The target was an IrrE N-terminal-like domain-containing protein from Actinomycetes, possibly a single domain of it, with the sequence: MSQTDCGARTQRPWSTLLPAHPNTDVWPTNSLPPTVLGCTDGTSIWLTVEQTVAEARCTLVHELIHLERGHSTCQPPDVEADVAREAAQRLIPIDELADALTQARSELEAAELLWVDVDTLRTRLAFLDDVEYSRLGLAHDLAC

The starting design was a 65-residue minibinder: NKLKKKIKKLLKAFEKISKNENSDYREFWAEIFGRAVERLKQKIDSGDEEAKYLLKRLEKIAESF

Here is the predicted structure of the unmutated complex.
């Protein structure tokens, strides 16, 4: 997605994840604890309606990856980090990351352009491989 | 009755969603809410008149999007 494509905040990883899990229920709710944006029990996902769209997009993909991997309970920190890595990769293709870093003057602006929360952007940057890092060479002064 | 409780919780969440006039917010939640309504239609016992009534209320609200 380039930022010159008005309305092109159309990365929707759930468009492939949800059809792969046709019996998964996703429930909007306003009943989660204040610090919880979403959760899953292995068959259903609950998403609070009290979050930004950027946050909700990230939360939905994160919970769907848990379901894809068969997780039904809390996972250890290293598993959570790997789920977060995959969610960030699905939400932020490398070419869109490159475009955002070229245009943005801060992490916050880059996250806004990509329509993700800042933690998801930071995760994407933390897990660049050598090929991706080389591709971002022109945006080096914005890399973490 | 777990189903009816779930429908009632969705009505409360949807009332919150419907108060937000931001088009991106409404578009995102309309998609998620529509899926939830379709899944409920698949789960409702045809003889449970209260659940059908509550579901019809959900559908009517969803049309306002």
């Amino acid at each position: 997605m380039s930022q010159t494509d008005c309305g092109a905040r159309t990365q929707r990883p759930w468009s492939t994840l949800l059809p792969a899990h046709p019996n998964t229920d996703v429930w909007p709710t306003n009943s989660l604890p204040p610090t919880v944006l979403g959760c899953t029990d292995g068959t259903s996902i609950w998403l609070t309606v009290e979050q930004t769209v950027a946050e909700a997009r990230c939360t939905l993909v994160h919970e769907l990856i848990h379901l894809e991997r068969g997780h039904s309970t809390c996972q250890p920190p290293d598993v959570e980090a790997d789920v977060a890595r995959e969610a960030a990769q699905r939400l932020i293709p490398i070419d869109e990351l490159a475009d955002a870093l070229t245009q943005a003057r801060s992490e916050l602006e880059a996250a806004e352009l990509l329509w993700v929360d800042v933690d998801t952007l930071r995760t994407r940057l933390a897990f660049l491989d050598d090929v991706e890092y080389s591709r971002l060479g022109l945006a080096h002064d914005l890399a973490c | 009755n777990k189903l009816k409780k779930k429908i009632k919780k969705l009505l409360k969440a949807f009332e919150k969603i419907s108060k937000n006039e931001n088009s991106d917010y409404r578009e995102f939640w309309a998609e998620i809410f529509g899926r939830a309504v379709e899944r409920l239609k698949q789960k409702i016992d045809s003889g449970d008149e209260e659940a059908k009534y509550l579901l019809k209320r959900l559908e009517k609200i969803a049309e306002s999007f």

The site ran across the target strands carrying W27, P28 and L47, the adjoining loops, and a helix bearing V53, A56 and R57. Helix 1 of the binder lay along target W27, P28, T29, V49 and E50, while helix 2 extended from the target helix and W14 to the loop ending at D25. All structures and outcomes described here were computed, and none was measured in an experiment. Each candidate was made from, and compared with, the best design up to that point, called the working design.

## Candidate 1: F28G + A36V

With F28G + A36V, predicted binding was weaker. In binder helix 2, F28 had rested against target W14, V53, A56 and R57, whereas glycine offered only a backbone hydrogen bond to W14. Valine at position 36 kept alanine's contact with target W27. Loss of the aromatic ring seemed the likelier cause, although neither mutation was tested alone.

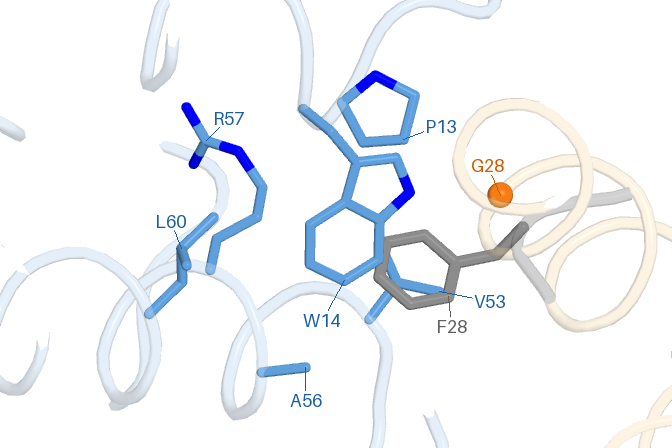
F28G beside target W14, V53, A56 and R57, with the old side chain in gray, the new in orange and target residues in blue. Each close-up shows one of several predicted models, with close polar atoms joined by dashes; the text follows the consensus of the predictions, so the two can differ.

## Candidate 2: R39V

R39V was predicted to be harmless but brought no gain, so it was not kept. The arginine, in helix 2, had formed a salt bridge with target D25 and a hydrogen bond to the backbone of N23. Valine lost these but settled against target D25 and W27, suggesting that packing could compensate for the polar contacts.

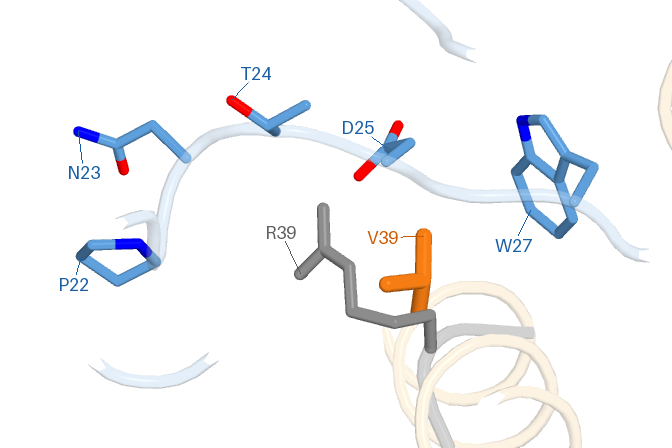
R39V near target N23, D25 and W27.

## Candidate 3: Y25K

Y25K lowered predicted affinity. Near the start of helix 2, lysine preserved the tyrosine's contact with target V53 but not its hydrogen bond to the V49 backbone. The binder also shifted, drawing its L10 away from target W27 and P28, so the tyrosine may have helped to set the overall orientation.

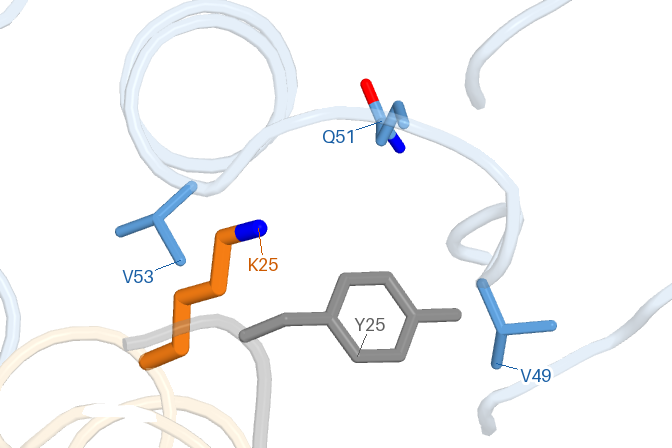
Y25K with target V49, Q51 and V53.

## Candidate 4: K43Q

Predicted binding was essentially unchanged by K43Q, and the working design retained lysine. The salt bridge from this helix 2 position to target D25 disappeared, and glutamine only grazed target D25 and W27. That charge pair apparently contributed little.

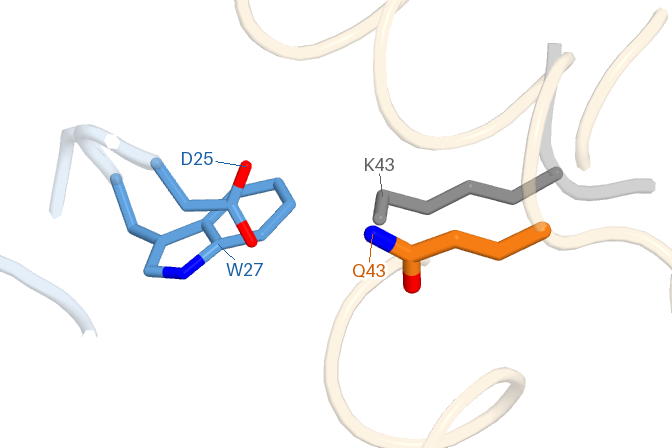
K43Q beside target D25 and W27.

## Candidate 5: L10F + K16Y + K43R

The combination L10F + K16Y + K43R was predicted to be harmful. In helix 1, F10 held on to target W27 but lost P28, and Y16 lay against target V49 and E50 without the lysine's salt bridge to E50. Binder R43 maintained the charge pair with target D25. The helix 1 losses offered a plausible explanation, but their effects could not be separated.

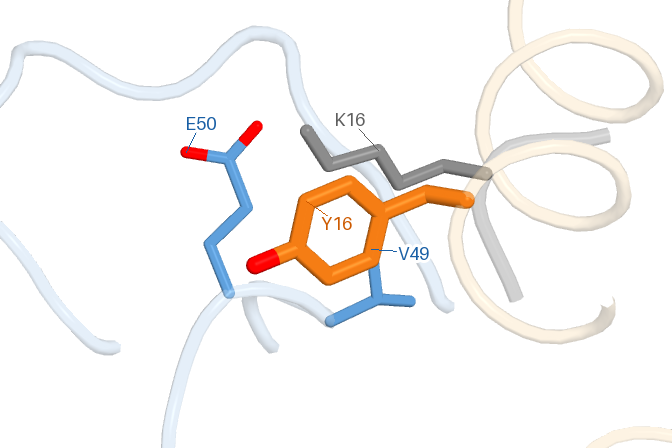
K16Y next to target V49 and E50.

## Candidate 6: D24E + R35L + L40V

Predicted affinity was lower for D24E + R35L + L40V, all in helix 2. Binder E24 exchanged a salt bridge with target R9 for a hydrogen bond to W115. Leucine at position 35, having no polar side-chain group, lost the arginine's hydrogen bonds to the backbone of target H21 and T24 and scarcely reached L18. Binder V40 still met target W27, but the binder moved as a whole, and no single mutation could be blamed.

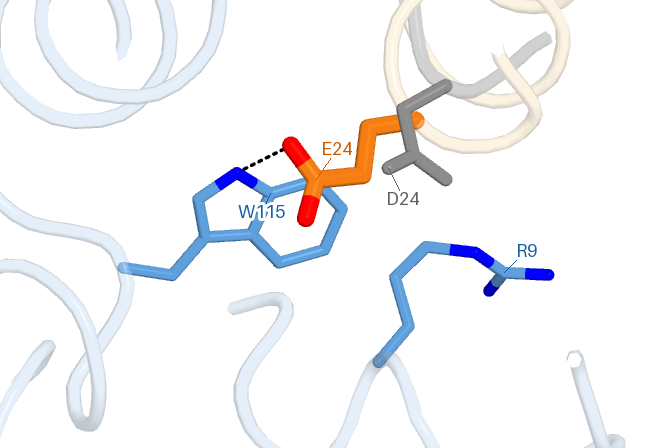
D24E with target R9 and W115.

## Candidate 7: R39N

R39N made predicted binding much weaker. Asparagine hydrogen-bonded to target D25 in place of the salt bridge and no longer reached N23, while binder K16 lost its salt bridge with target E50. Unlike valine, asparagine gained no packing against target W27, which may have left its losses uncompensated.

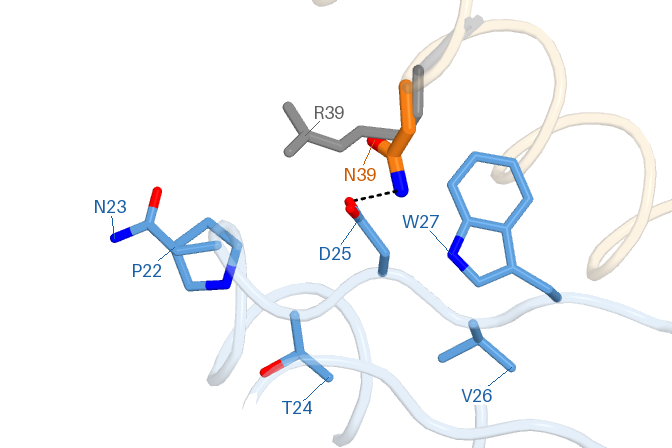
R39N alongside target residues P22 to W27.

## Candidate 8: L10R

Predicted affinity was far lower with L10R. The leucine had covered target W27 and P28, whereas arginine touched only W27. Other contacts rearranged, with binder F14 meeting target W27 and P28 and binder W29 leaving target T48 and V49. A long, charged side chain probably fitted poorly over the tryptophan and proline rings.

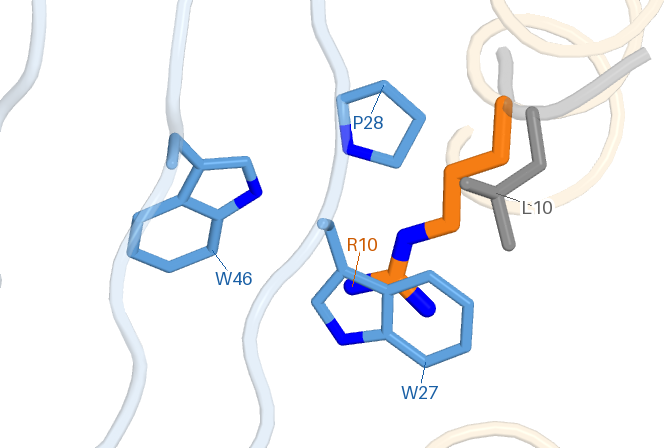
L10R near target W27, P28 and W46.

## Candidate 9: L10I + I17L + F28L

Together, L10I + I17L + F28L were predicted to be very harmful. Binder I10 traded target P28 for W46, and binder L17 added target P28 to its contact with V49. At position 28, leucine retained target W14 and V53 but fell short of A56 and R57. The individual contributions were unresolved, but since every replacement was hydrophobic, shape appeared to matter as well as nonpolar character.

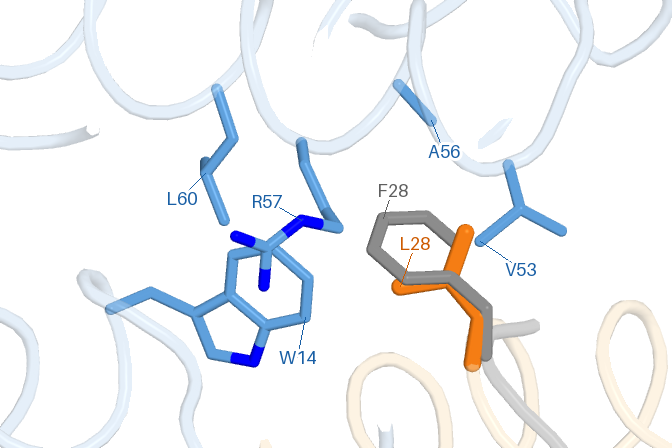
F28L among target W14, V53, A56 and R57.

## Candidate 10: R35E + L40P

R35E + L40P gave much weaker predicted binding. Glutamate made no lasting contact where arginine had engaged target L18, H21 and T24. Proline still touched target W27, but it lacks the backbone amide hydrogen needed within a helix and may have distorted helix 2. Either mutation, or both, could have been responsible.

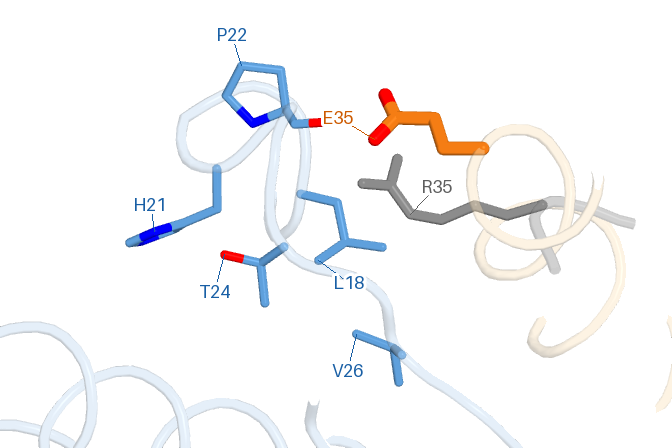
R35E with target L18, H21 and T24.

## Candidate 11: R39E

The charge reversal R39E was predicted to be harmful. Glutamate lay against target D25 and W27, as valine had, but brought a negative charge close to that of D25. Repulsion could explain why it fared worse than valine, and the packing why it cost less than asparagine.

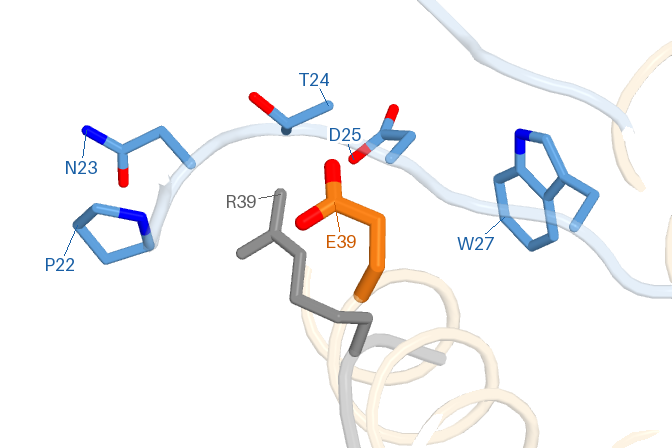
R39E beside target N23, D25 and W27.

## Candidate 12: L10D

With L10D, predicted affinity was lower, and the starting sequence remained the working design. Aspartate left target W27 and P28 to form hydrogen bonds with T29, S31 and the backbone of N30. These apparently did not repay the lost nonpolar packing, although the contacts did not clearly explain why the penalty was smaller than for arginine.

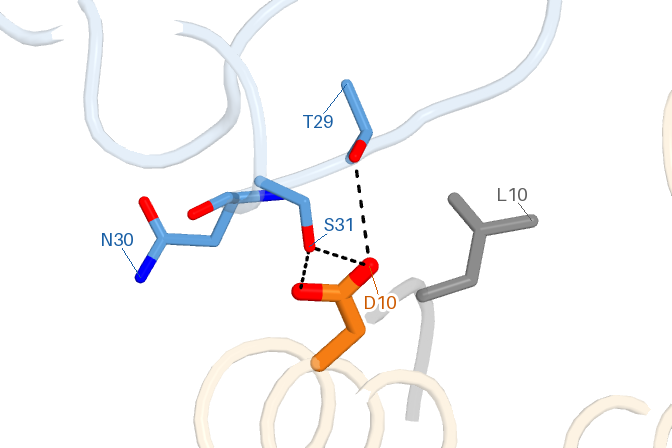
L10D near target T29, N30 and S31, with the old binder superimposed on the new pose.

## Candidate 13: R35H

R35H made predicted binding stronger and entered the working design. Histidine kept the contact with target L18 and the hydrogen bond to the T24 backbone, gave up the bond to H21, and gained packing against P22. A compact ring that can also hydrogen-bond may have suited this loop better than a flexible arginine. The gain came despite loss of the salt bridge between binder D24 and target R9.

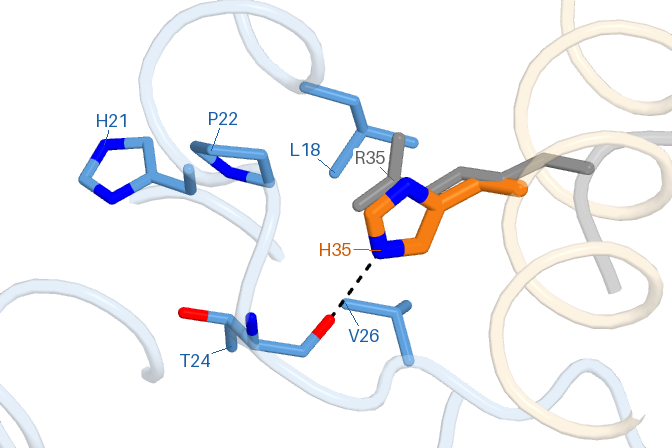
R35H among target L18, H21, P22 and T24.

## Candidate 14: E31L + R39M

Added to the H35 design, E31L + R39M lowered predicted affinity. In helix 2, L31 packed against target W14 and S15, which glutamate had only brushed. Binder M39 lay along target P22, N23 and T24, with neither arginine's salt bridge to D25 nor valine's contact with W27. This fitted the earlier results at position 39, though E31L may also have contributed.

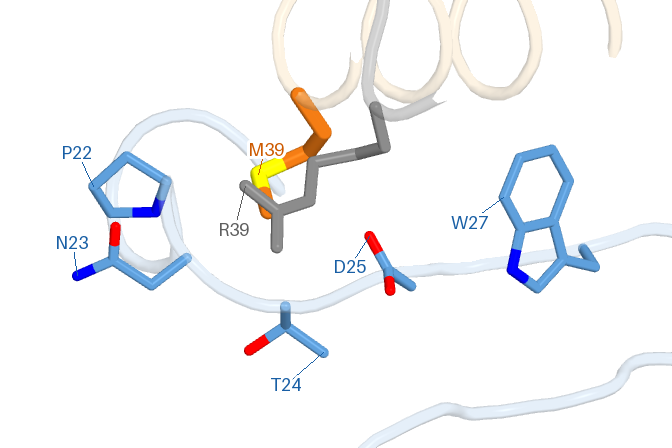
R39M with target P22, N23, T24 and D25.

## Candidate 15: Y25W + F33W + L40I

Predicted binding was weaker for Y25W + F33W + L40I. Binder W25 lost the hydrogen bond to the target V49 backbone and made only glancing contacts. Binder W33 pressed more closely on target P28 and binder I40 stayed on target W27, but binder L10 lost hold of both. The resemblance to Y25K pointed to the missing tyrosine hydroxyl, without excluding the extra bulk at position 33.

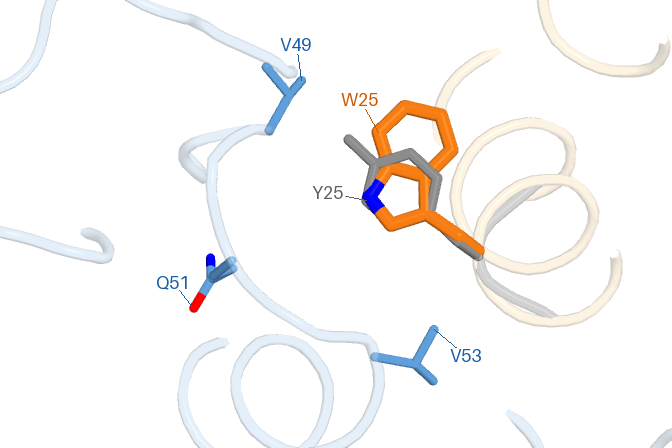
Y25W near target V49, Q51 and V53.

## Candidate 16: K9I + I17V

K9I + I17V was predicted to be helpful, and both helix 1 mutations were carried forward with R35H. Whereas the lysine had merely skimmed target S31, isoleucine packed against T29 and W46, and binder K6 also reached target W46. Binder V17 preserved the contact with target V49. New nonpolar packing on the tryptophan was the likelier source of the gain, but K9I was not tested alone.

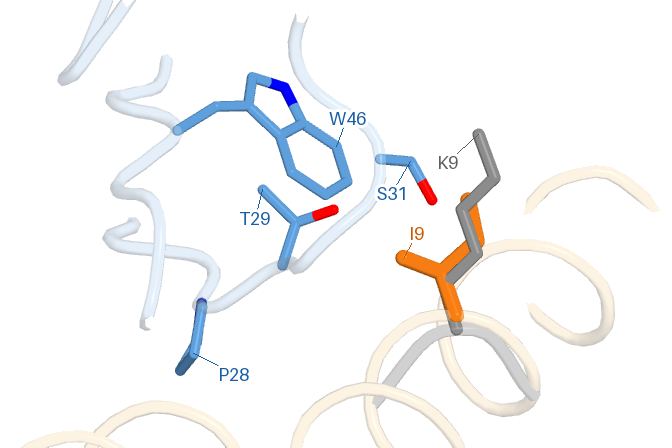
K9I beside target T29, S31 and W46.

## Candidate 17: I32V

I32V left predicted affinity about the same and was not adopted. The shorter side chain, in helix 2, lost target T16 while still resting on L18 and P28. The extra reach of isoleucine therefore seemed dispensable.

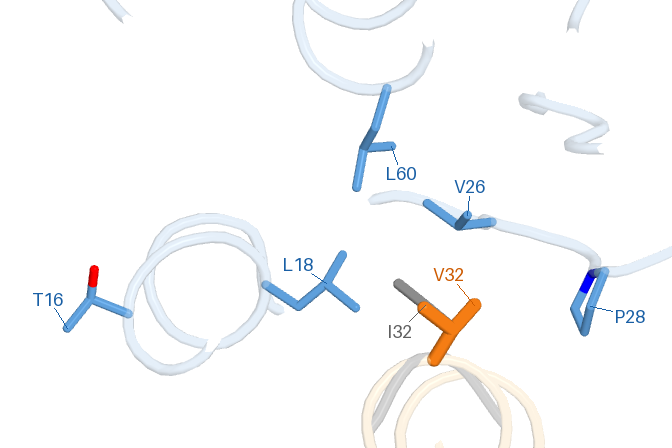
I32V with target T16, L18 and P28.

## Candidate 18: K2R + K6I + K43Q

Predicted affinity was higher with K2R + K6I + K43Q, and all three joined the working design. Position 2 made no persistent target contact before or after. Binder I6 covered target W27 and W46 as lysine had, but with an uncharged, branched side chain, and binder Q43 replaced the salt bridge to target D25 with a hydrogen bond. Because K43Q alone had been neutral in an earlier background, a better match between I6 and the tryptophans was a reasonable, though unproven, explanation.

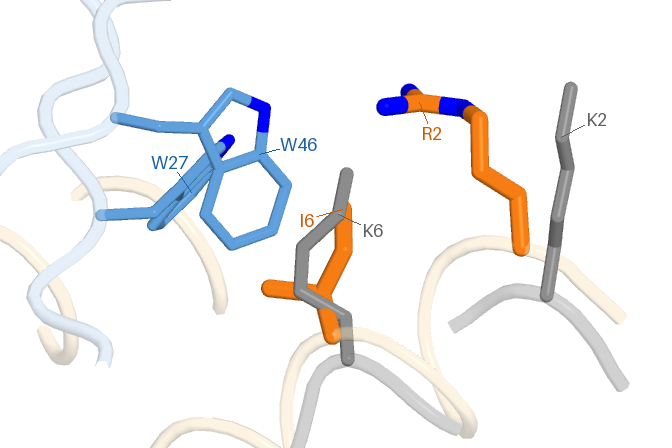
K6I and K2R, shown with target W27 and W46.

## Candidate 19: N22D + I32V

N22D + I32V made no appreciable difference to predicted binding, and neither mutation was kept. Position 22, in a binder loop, had no stable target contact as either residue. Binder V32 again lost target T16 and retained L18 and P28, in line with its earlier neutral result.

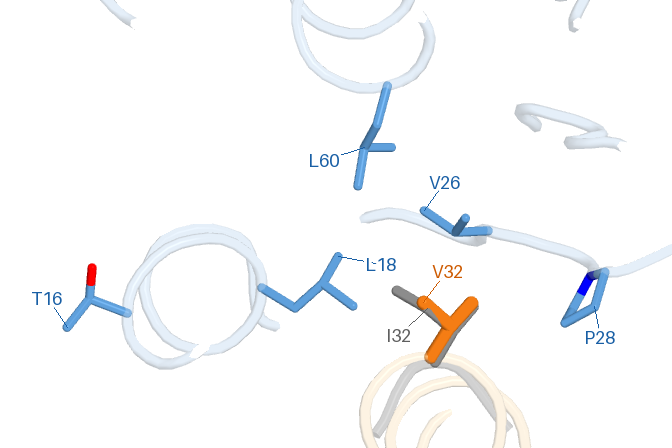
I32V near target T16, L18, V26 and P28.

## The final design and the preferences of the target

The best design overall carried K2R + K6I + K9I + I17V + R35H + K43Q: NRLKKIIKILLKAFEKVSKNENSDYREFWAEIFGHAVERLKQQIDSGDEEAKYLLKRLEKIAESF

Its predicted binding was much stronger than that of the starting design, and its interface was modelled with confidence.

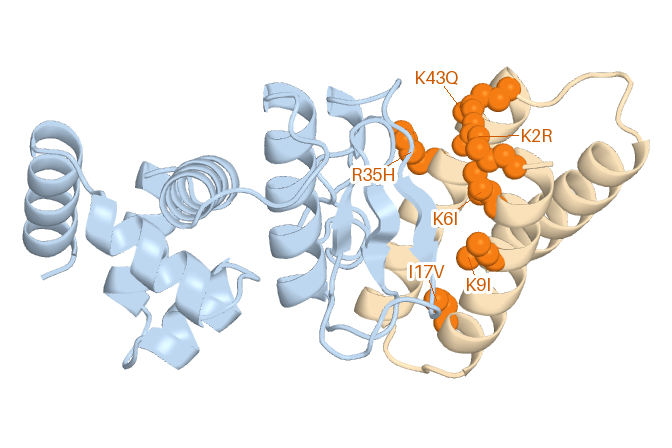
The final complex, with the target in pale blue, the binder in pale orange and the side chains that differ from the start as orange spheres.

The predictions favored a nonpolar face on helix 1, with binder I6, I9, L10 and A13 covering target W27, P28, T29 and W46. Leucine was preferred at position 10, where every replacement, alone or in combination, lost target P28 and accompanied weaker predicted binding. On helix 2, the favored arrangement had Y25 hydrogen-bonded to the target V49 backbone and the F28 ring spanning target W14, V53, A56 and R57. Binder W29, never varied, lay against target P28 and L47 to V49, while binder A36 and L40 met target W27.

Along the target loop from H21 to D25, the predictions favored histidine at binder position 35, which combined ring packing with a backbone hydrogen bond, and either arginine or valine at 39. Position 43 accepted lysine or glutamine, and position 32 isoleucine or valine. The predictions argued against a charge at position 10, lysine at 25, and asparagine or glutamate at 39. With less certainty, because the mutations came in groups, they also disfavored tryptophan at 25, a smaller side chain at 28, leucine or glutamate at 35, and proline at 40.